The target was a nuclear transport factor 2 family protein from Acidobacteriota.

Target sequence: MSESDNTKVVESIFANFGRGDVPGVLAALAEDVEWLIPGPSIIPYAGLRRGHEEVAQFFMALGGAVEFEQFEPREFVAQGDTIIVLGFERGRVRATEKVFDNPWAMRFQLRRRRVVSFRSYEDTAAVAAAFSPQ

Starting antibody Fv, numbered sequentially along each chain: VH: EVQLVESGGVLVKPGGSLKLSCAASGFILSRYKMSWVRQTPEKRLEWVATIENYNNDEYYTDDVKGRFTVSRDNARNNLFLQMSHLRSEDTGIYYCSRNRLFVGLEFWGRGTTLTVSS VL: DIQMTQSPTSLSVSVGETVTITCRISENIYYALAWYQQKEGKSPQLLVYAADKLEDGVPSRFSGSGSGTQYSLKINSLQSEDFGNYYCQHNFGPKHTFGGGTKVEIK

In silico complex, binder last:
């Protein structure tokens, strides 16, 4: 698999996420994908998920908890079957009305044009603070 | 507070053209995915069109594709639906709605009534 | 295109009864299902999203459930303000469709 091919797969994930195309995102994931969003339990969509069913549930939990004002993948770095995307998001937490700014890095590992592992690295302190009532 | 107020619905003859407007207040329109939904005289709800907030991509239900165009003026916080080649089956109440990713149509306007009849 | 079949088309019920409305979808939509209520003379309002999440301000007598290709809205101990039309809608992908609606009216 070329690094260019893997980058296109990851680019498609972000494009489909932005339009709410859950089928398009899942089609790029292995059936047994590992999908990890870091953070404490006050962040309702944080945690490890495995497979398409649980990843779909992640997107539903995210949509219910956060209204995105910005979501920007900015830099794509490829090495072999690993893609790192650096980006930024600004979200409003529905339950608290608080806003967070969250720079992130997302790591995708691919095999045969499918993501087998995803992990976000981000400012979990900023996100968790926005979910806190006080 | 969030408000959506549609206007422009009138009686139009088949084949005619019309532009509907939706004035938004209480939020920044360009930050949200926006949709048009119509309600037929039989009380069925039909999604018509959506415009994305990330890239302004436009999506349409099949039977309006090529006849309807959704657009917005972010400076004036207005959403539009330009309609042409109107048919009697386009008759209904047209709602604009704030569409939230993975959630649905979280706020609805009051509606504006379009009648397509001879 | 994803097809949606909503049943029943209408219900005639008394206050205090339990109502269940079903939405059947032609393919797996992975919980991307919303329910709307429309009272007479009013615009629709979101009740349930993501199959089973209540929108803020919706009474707890409403609940959503289901998975895959079949979802339900349940109203426990129906109140007089609950009469009206109910619609399901999928949010799976960029195209959306509604179910045909269910009219819930006083017996």
């Amino acid at each position: 698999m070329s690094e260019s091919d893997n980058t296109k797969v990851v680019e498609s994930i972000f494009a489909n996420f932005g339009r709410g195309d859950v089928p398009g995102v899942l089609a790029a994931l292995a059936e047994d994908v590992e999908w990890l969003i870091p953070g404490p339990s006050i962040i309702p969509y944080a945690g490890l998920r495995r497979g398409h069913e649980e990843v779909a549930q992640f997107f539903m939990a995210l949509g219910g908890a956060v209204e995105f004002e910005q979501f920007e993948p900015r830099e794509f770095v490829a090495q072999g079957d690993t893609i790192i995307v650096l980006g930024f998001e600004r979200g409003r937490v529905r339950a608290t009305e608080k806003v967070f700014d969250n720079p992130w890095a997302m790591r995708f590992q691919l095999r045969r044009r499918r993501v087998v592992s995803f992990r976000s690295y981000e400012d979990t302190a900023a996100v968790a603070a926005a979910f806190s009532p006080q | 507070e969030v408000q959506l107020v549609e206007s422009g619905g009138v009686l139009v003859k088949p084949g005619g053209s019309l532009k509907l407007s939706c004035a938004a207040s209480g939020f920044i329109l360009s930050r949200y995915k926006m949709s048009w939904v119509r309600q037929t005289p039989e009380k069925r709800l039909e999604w018509v069109a959506t415009i994305e907030n990330y890239n302004n991509d436009e999506y349409y239900t099949d039977d309006v594709k090529g006849r309807f165009t959704v657009s917005r003026d972010n400076a004036r916080n207005n959403l539009f639906l330009q309609m042409s080649h109107l048919r009697s089956e386009d008759t209904g109440i047209y709602y604009c709605s704030r569409n939230r990713l993975f959630v649905g149509l979280e706020f609805w306007g009051r509606g504006t009534t379009l009648t397509v009849s001879s | 295109d994803i097809q949606m079949t909503q049943s029943p088309t209408s219900l005639s019920v008394s206050v205090g009864e339990t109502v269940t409305i079903t939405c059947r979808i032609s393919e797996n939509i992975y919980y991307a299902l919303a329910w709307y209520q429309q009272k007479e003379g009013k615009s629709p309002q979101l009740l349930v999203y993501a199959a089973d999440k209540l929108e803020d301000g919706v009474p707890s007598r409403f609940s959503g459930s289901g998975s895959g290709t079949q979802y339900s809205l349940k109203i426990n101990s129906l109140q007089s303000e609950d009469f009206g039309n109910y619609y399901c809608q999928h949010n799976f992908g960029p195209k959306h469709t509604f179910g045909g609606g269910t009219k819930v009216e006083i017996k």

Every structure and every verdict on binding below came from prediction, not from measurement.

The first variant, heavy-chain N55R, left predicted binding essentially unchanged. Neither asparagine nor arginine at this CDR-H2 position kept up a contact with the target, so the added charge apparently had no partner. Elsewhere, light-chain Y30 lost touch with target H52 at no evident cost. The starting design remained the parent sequence.

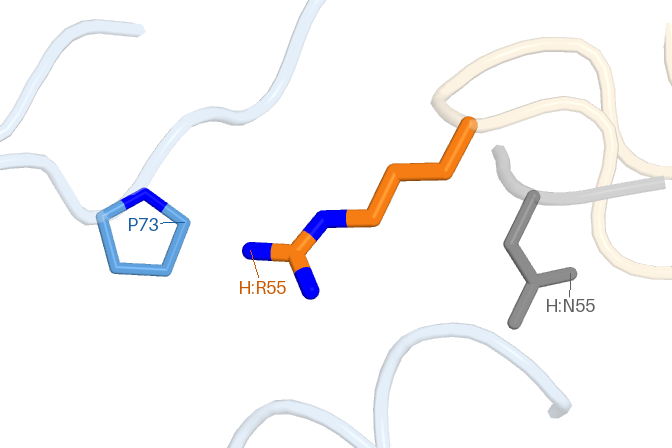
Heavy-chain N55R is shown with target P73, the old side chain in gray, the new one in orange and the target in blue. Throughout, dashed lines are the polar contacts of just the one model drawn; only those that persist from model to model count as bonds in the text.

Heavy-chain F102I was predicted to destabilize the complex severely. From CDR-H3, the phenylalanine had rested against target F17, G20, V22, F59, M60 and G63, a largely nonpolar patch where the glycines leave room for a broad ring. Isoleucine is also hydrophobic, but it is smaller and branches close to the backbone, and it probably could not span that surface. The variant could not be placed reliably on the target, so its contacts were unknown. F102 was retained.

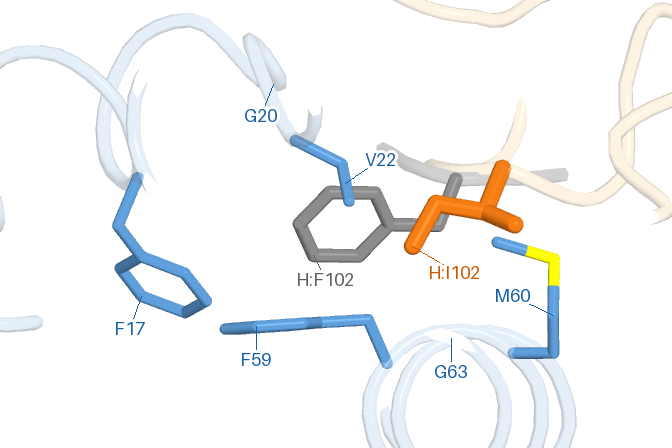
Heavy-chain F102I is shown with target F17, G20, V22, F59, M60 and G63.

Heavy-chain R100F, also in CDR-H3, brought neither a predicted gain nor a loss. The arginine had formed a salt bridge with target E67 and a hydrogen bond to the backbone of G63, but it also lay near the like charge of target R94. Phenylalanine gave up both bonds and the repulsion, lying instead along target G63 through E67 and against R94. Heavy-chain R31 and Y32 gained contact with target R92, while heavy-chain F102 drew away from target F17 and G20. These changes may have cancelled, and the parent sequence stood.

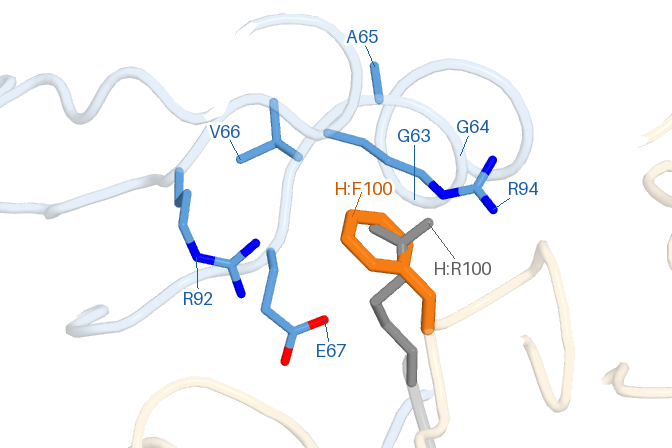
Heavy-chain R100F is shown with target G63 through E67, R92 and R94.

Heavy-chain K33Q, in CDR-H1, was expected to enhance affinity. The lysine had only grazed target R19, and the glutamine only grazed G18 and R19, so direct contacts explained little. Removing a positive charge near an arginine may have helped. Elsewhere, light-chain D56 gained a salt bridge with target R94, while heavy-chain Y32 left target E67 and light-chain P94 left target D21. This variant became the parent sequence.

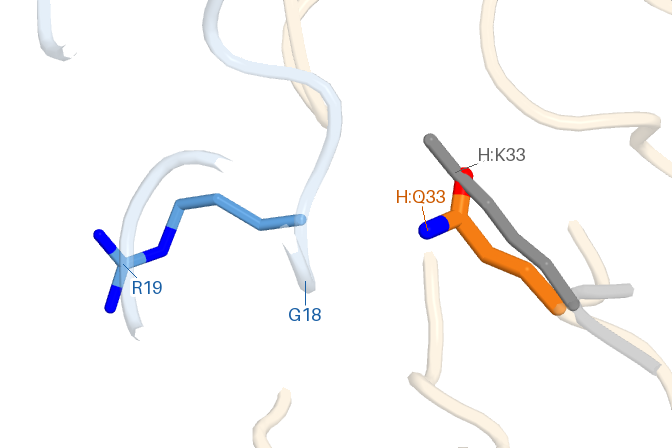
Heavy-chain K33Q is shown with target G18 and R19.

Combining heavy-chain L101Q with light-chain E55D gave a poorer predicted binder. In CDR-H3, the leucine had lightly brushed target F17 through G20 and G63, whereas glutamine made a hydrogen bond to the F17 backbone. In CDR-L2, the glutamate had formed a salt bridge with target R94, and aspartate, one methylene shorter, held no lasting contact. The lost bridge was a plausible cause, but so was a polar amide beside a nonpolar patch. The two effects could not be separated, and neither replacement was kept.

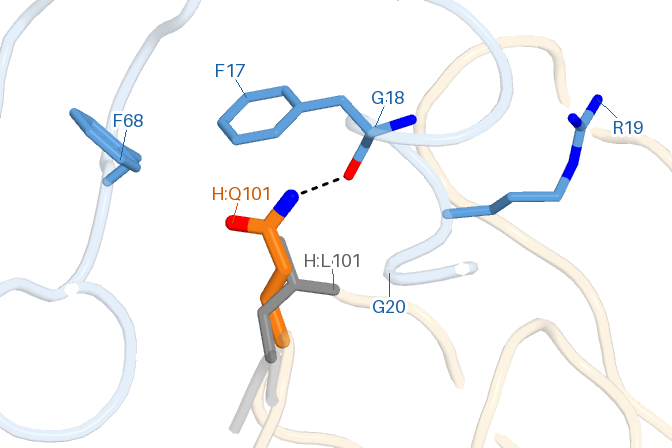
Heavy-chain L101Q is shown with target F17 through G20 and F68.

Heavy-chain R31N resulted in a predicted loss. Asparagine at this CDR-H1 position still touched target E69 but could not reproduce the arginine's salt bridge to it. The bridge from heavy-chain R100 to target E67 also disappeared, as did a backbone hydrogen bond from light-chain G93 to target G20 and a contact from light-chain P94 to target R19. The cost may have come from this wider loosening as much as from the missing charge. The parent sequence was unchanged.

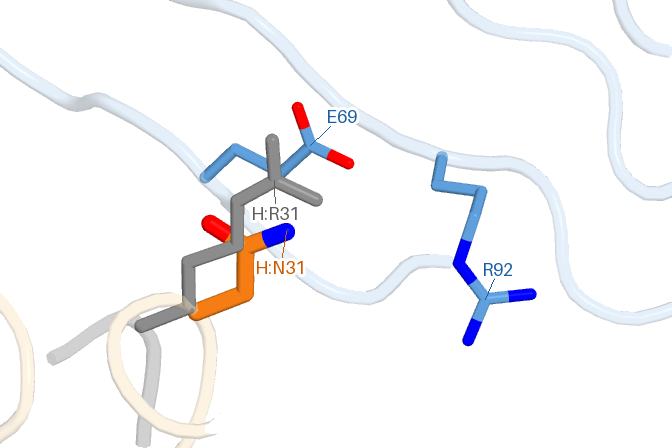
Heavy-chain R31N is shown with target E69 and R92.

Light-chain Y31Q was expected to reduce affinity. This CDR-L1 tyrosine had lain against target E53 and Q57 on a helix and made hydrogen bonds to both. Glutamine merely skimmed Q57 and M60. Although it can form hydrogen bonds, it presumably lacked the reach and flat surface of the phenol ring. New contacts elsewhere, including heavy-chain Y54 with target F71, did not make up the difference, and the tyrosine stayed.

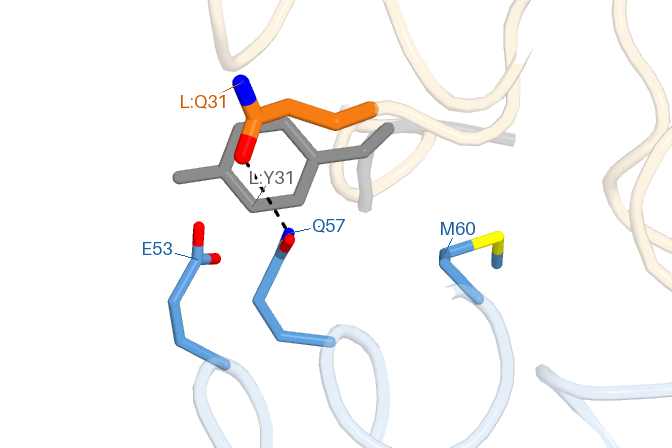
Light-chain Y31Q is shown with target E53, Q57 and M60.

Heavy-chain R31N together with light-chain K95P was predicted to stabilize the complex. N31 again touched target E69 without a salt bridge, and neither lysine nor proline at the CDR-L3 position engaged the target steadily. Heavy-chain Q33 and N53 gained hydrogen bonds to the backbone of target G18 and F68, respectively, and heavy-chain Y32 returned to target E67. Heavy-chain Y59 lost a hydrogen bond to target R19, and light-chain Y31 let go of target E53.

Because R31N alone had been a predicted loss in the same parent sequence, K95P accounted for the turnaround, although it was never tried by itself. The proline may have acted indirectly, by restraining the loop or removing a positive charge. Both replacements were carried forward.

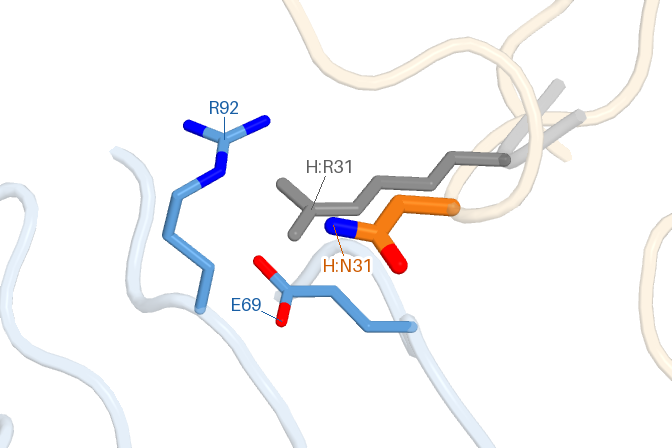
Heavy-chain R31N is shown with target E69 and R92.

Light-chain P94V, in CDR-L3, was a poorer predicted binder than this new parent sequence. Valine kept the proline's contact with target D21 and added one with R19, and heavy-chain L101 reached target G18. However, the hydrogen bond from heavy-chain N53 to the target F68 backbone was lost. The proline's hold on loop shape may have mattered more than the extra contact area, and P94 was retained.

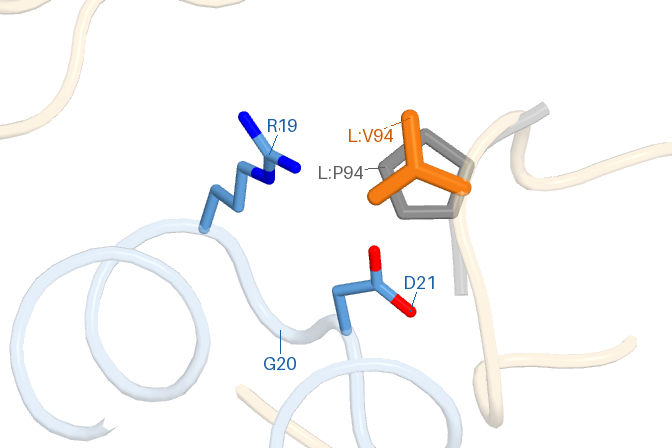
Light-chain P94V is shown with target R19, G20 and D21.

Light-chain D56E made no appreciable difference to predicted affinity. By this stage the CDR-L2 aspartate had only a glancing contact with target R94, and glutamate made no persistent one. The position seemed peripheral, and the replacement was not adopted.

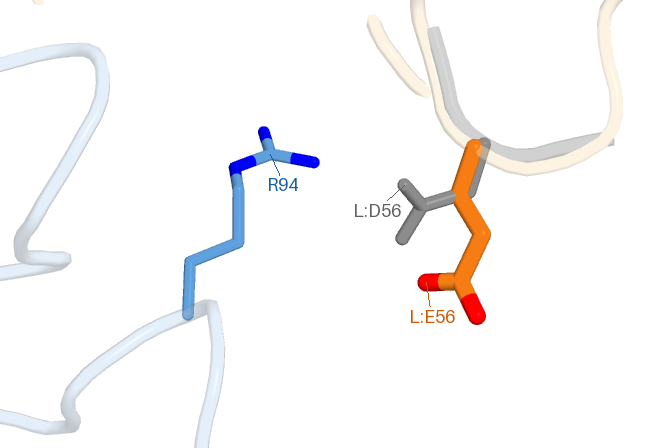
Light-chain D56E is shown with target R94.

With heavy-chain Y32H came a predicted gain. The CDR-H1 tyrosine had leaned on target E67 while making a hydrogen bond to R92. Histidine preserved the E67 contact and formed its hydrogen bond with that residue instead. The shorter ring, with its nitrogen donors, was probably better placed for the carboxylate on this strand. H32 entered the parent sequence.

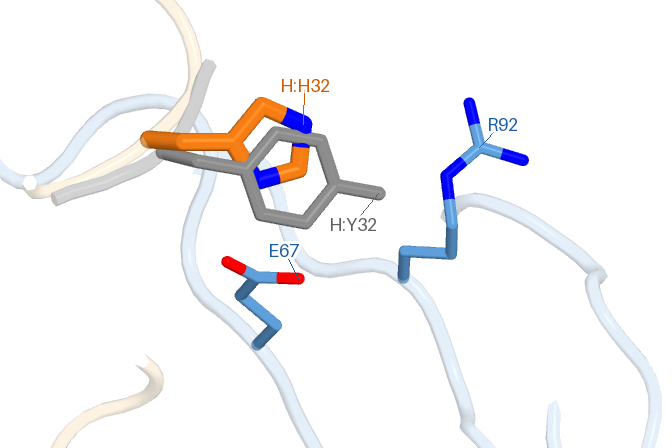
Heavy-chain Y32H is shown with target E67 and R92.

Heavy-chain Y54W was about as good a predicted binder as the parent sequence. In CDR-H2, the tyrosine already covered target F17, G18, F68 and F71. Tryptophan kept those contacts, extended to Q70 and made a hydrogen bond to the F68 backbone. Either ring apparently satisfied this aromatic surface, and the tyrosine was left in place.

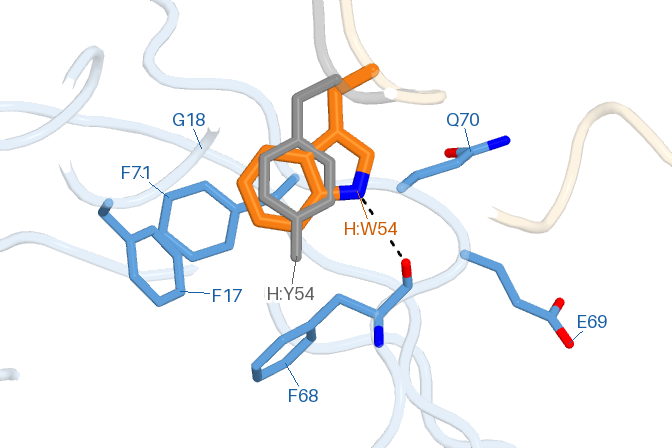
Heavy-chain Y54W is shown with target F17, G18 and F68 through F71.

Heavy-chain R100V was predicted to be neutral. The arginine, by now without its bridge to target E67, still bonded to the G63 backbone and pressed against the like-charged R94. Valine simply touched E67. As with phenylalanine, relief from repulsion may have offset the lost interactions. R100 remained.

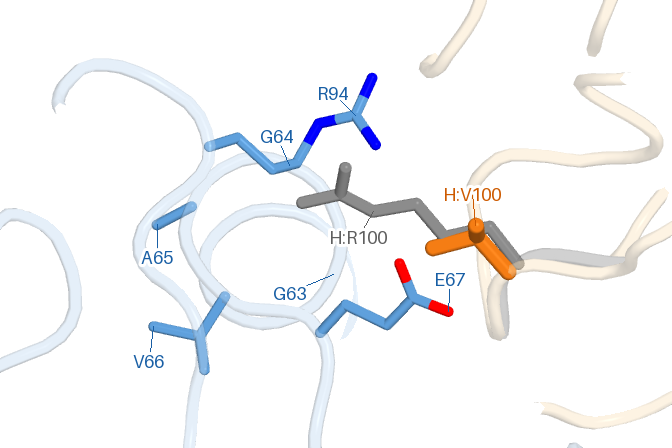
Heavy-chain R100V is shown with target G63 through E67 and R94.

Heavy-chain L101M with light-chain F92Q produced a large predicted loss. Methionine kept the leucine's contacts with target F17 and G20 and added G18. In CDR-L3, glutamine still touched target V22 and P23 and bonded to the V22 backbone, but it put a polar amide where a ring had covered nonpolar side chains. Light-chain Y30 and Y31 gained contacts, while heavy-chain Q33 and N53 lost hydrogen bonds to the backbone of target G18 and E69, and heavy-chain Y54 left target F17. Either replacement could have caused the decline, and both were discarded.

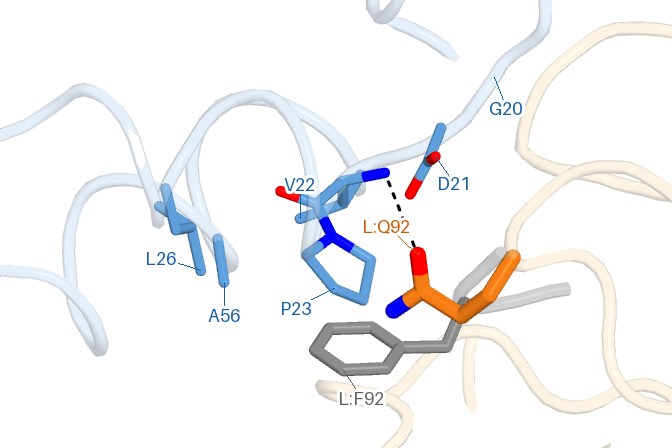
Light-chain F92Q is shown with target G20 through P23, L26 and A56.

The best design overall carried heavy-chain R31N/Y32H/K33Q and light-chain K95P. It was a far better predicted binder than the starting antibody, and its interface was modelled with confidence.

Final sequence: VH: EVQLVESGGVLVKPGGSLKLSCAASGFILSNHQMSWVRQTPEKRLEWVATIENYNNDEYYTDDVKGRFTVSRDNARNNLFLQMSHLRSEDTGIYYCSRNRLFVGLEFWGRGTTLTVSS VL: DIQMTQSPTSLSVSVGETVTITCRISENIYYALAWYQQKEGKSPQLLVYAADKLEDGVPSRFSGSGSGTQYSLKINSLQSEDFGNYYCQHNFGPPHTFGGGTKVEIK

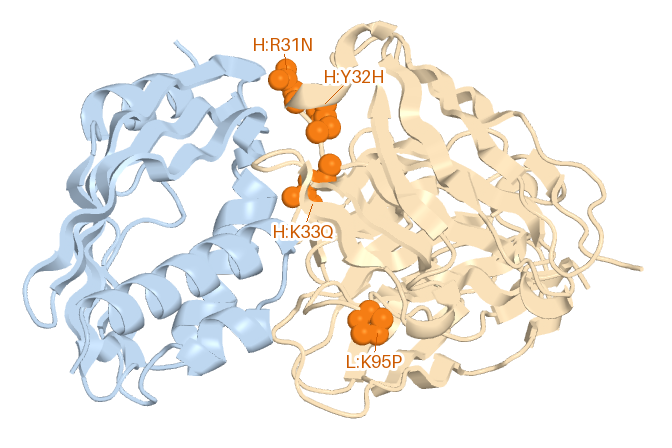
The whole final complex is shown with the target in pale blue, the binder in pale orange and the side chains that differ from the start as orange spheres.

For this target, the predictions favored aromatic cover of the nonpolar surfaces. Heavy-chain F102 occupied the patch around target F17, V22, F59 and M60, and either tyrosine or tryptophan served at heavy-chain 54 beside target F68 and F71. Tyrosine was preferred to glutamine at light-chain 31, against target Q57. Around these rings, the predictions favored histidine at heavy-chain 32 to bond with target E67, neutral glutamine at heavy-chain 33 near target G18 and R19, and prolines at light-chain 94 and 95, the latter tested only with heavy-chain N31.

On the weaker evidence of paired replacements, they also supported keeping heavy-chain L101, light-chain F92 over target V22 and P23, and light-chain E55 within reach of target R94. Heavy-chain 55 and 100 and light-chain 56 tolerated the replacements tried, without predicted benefit. The changes to avoid were isoleucine in place of heavy-chain F102, glutamine in place of the light-chain aromatic residues, valine in place of light-chain P94, and heavy-chain R31N without the accompanying light-chain K95P.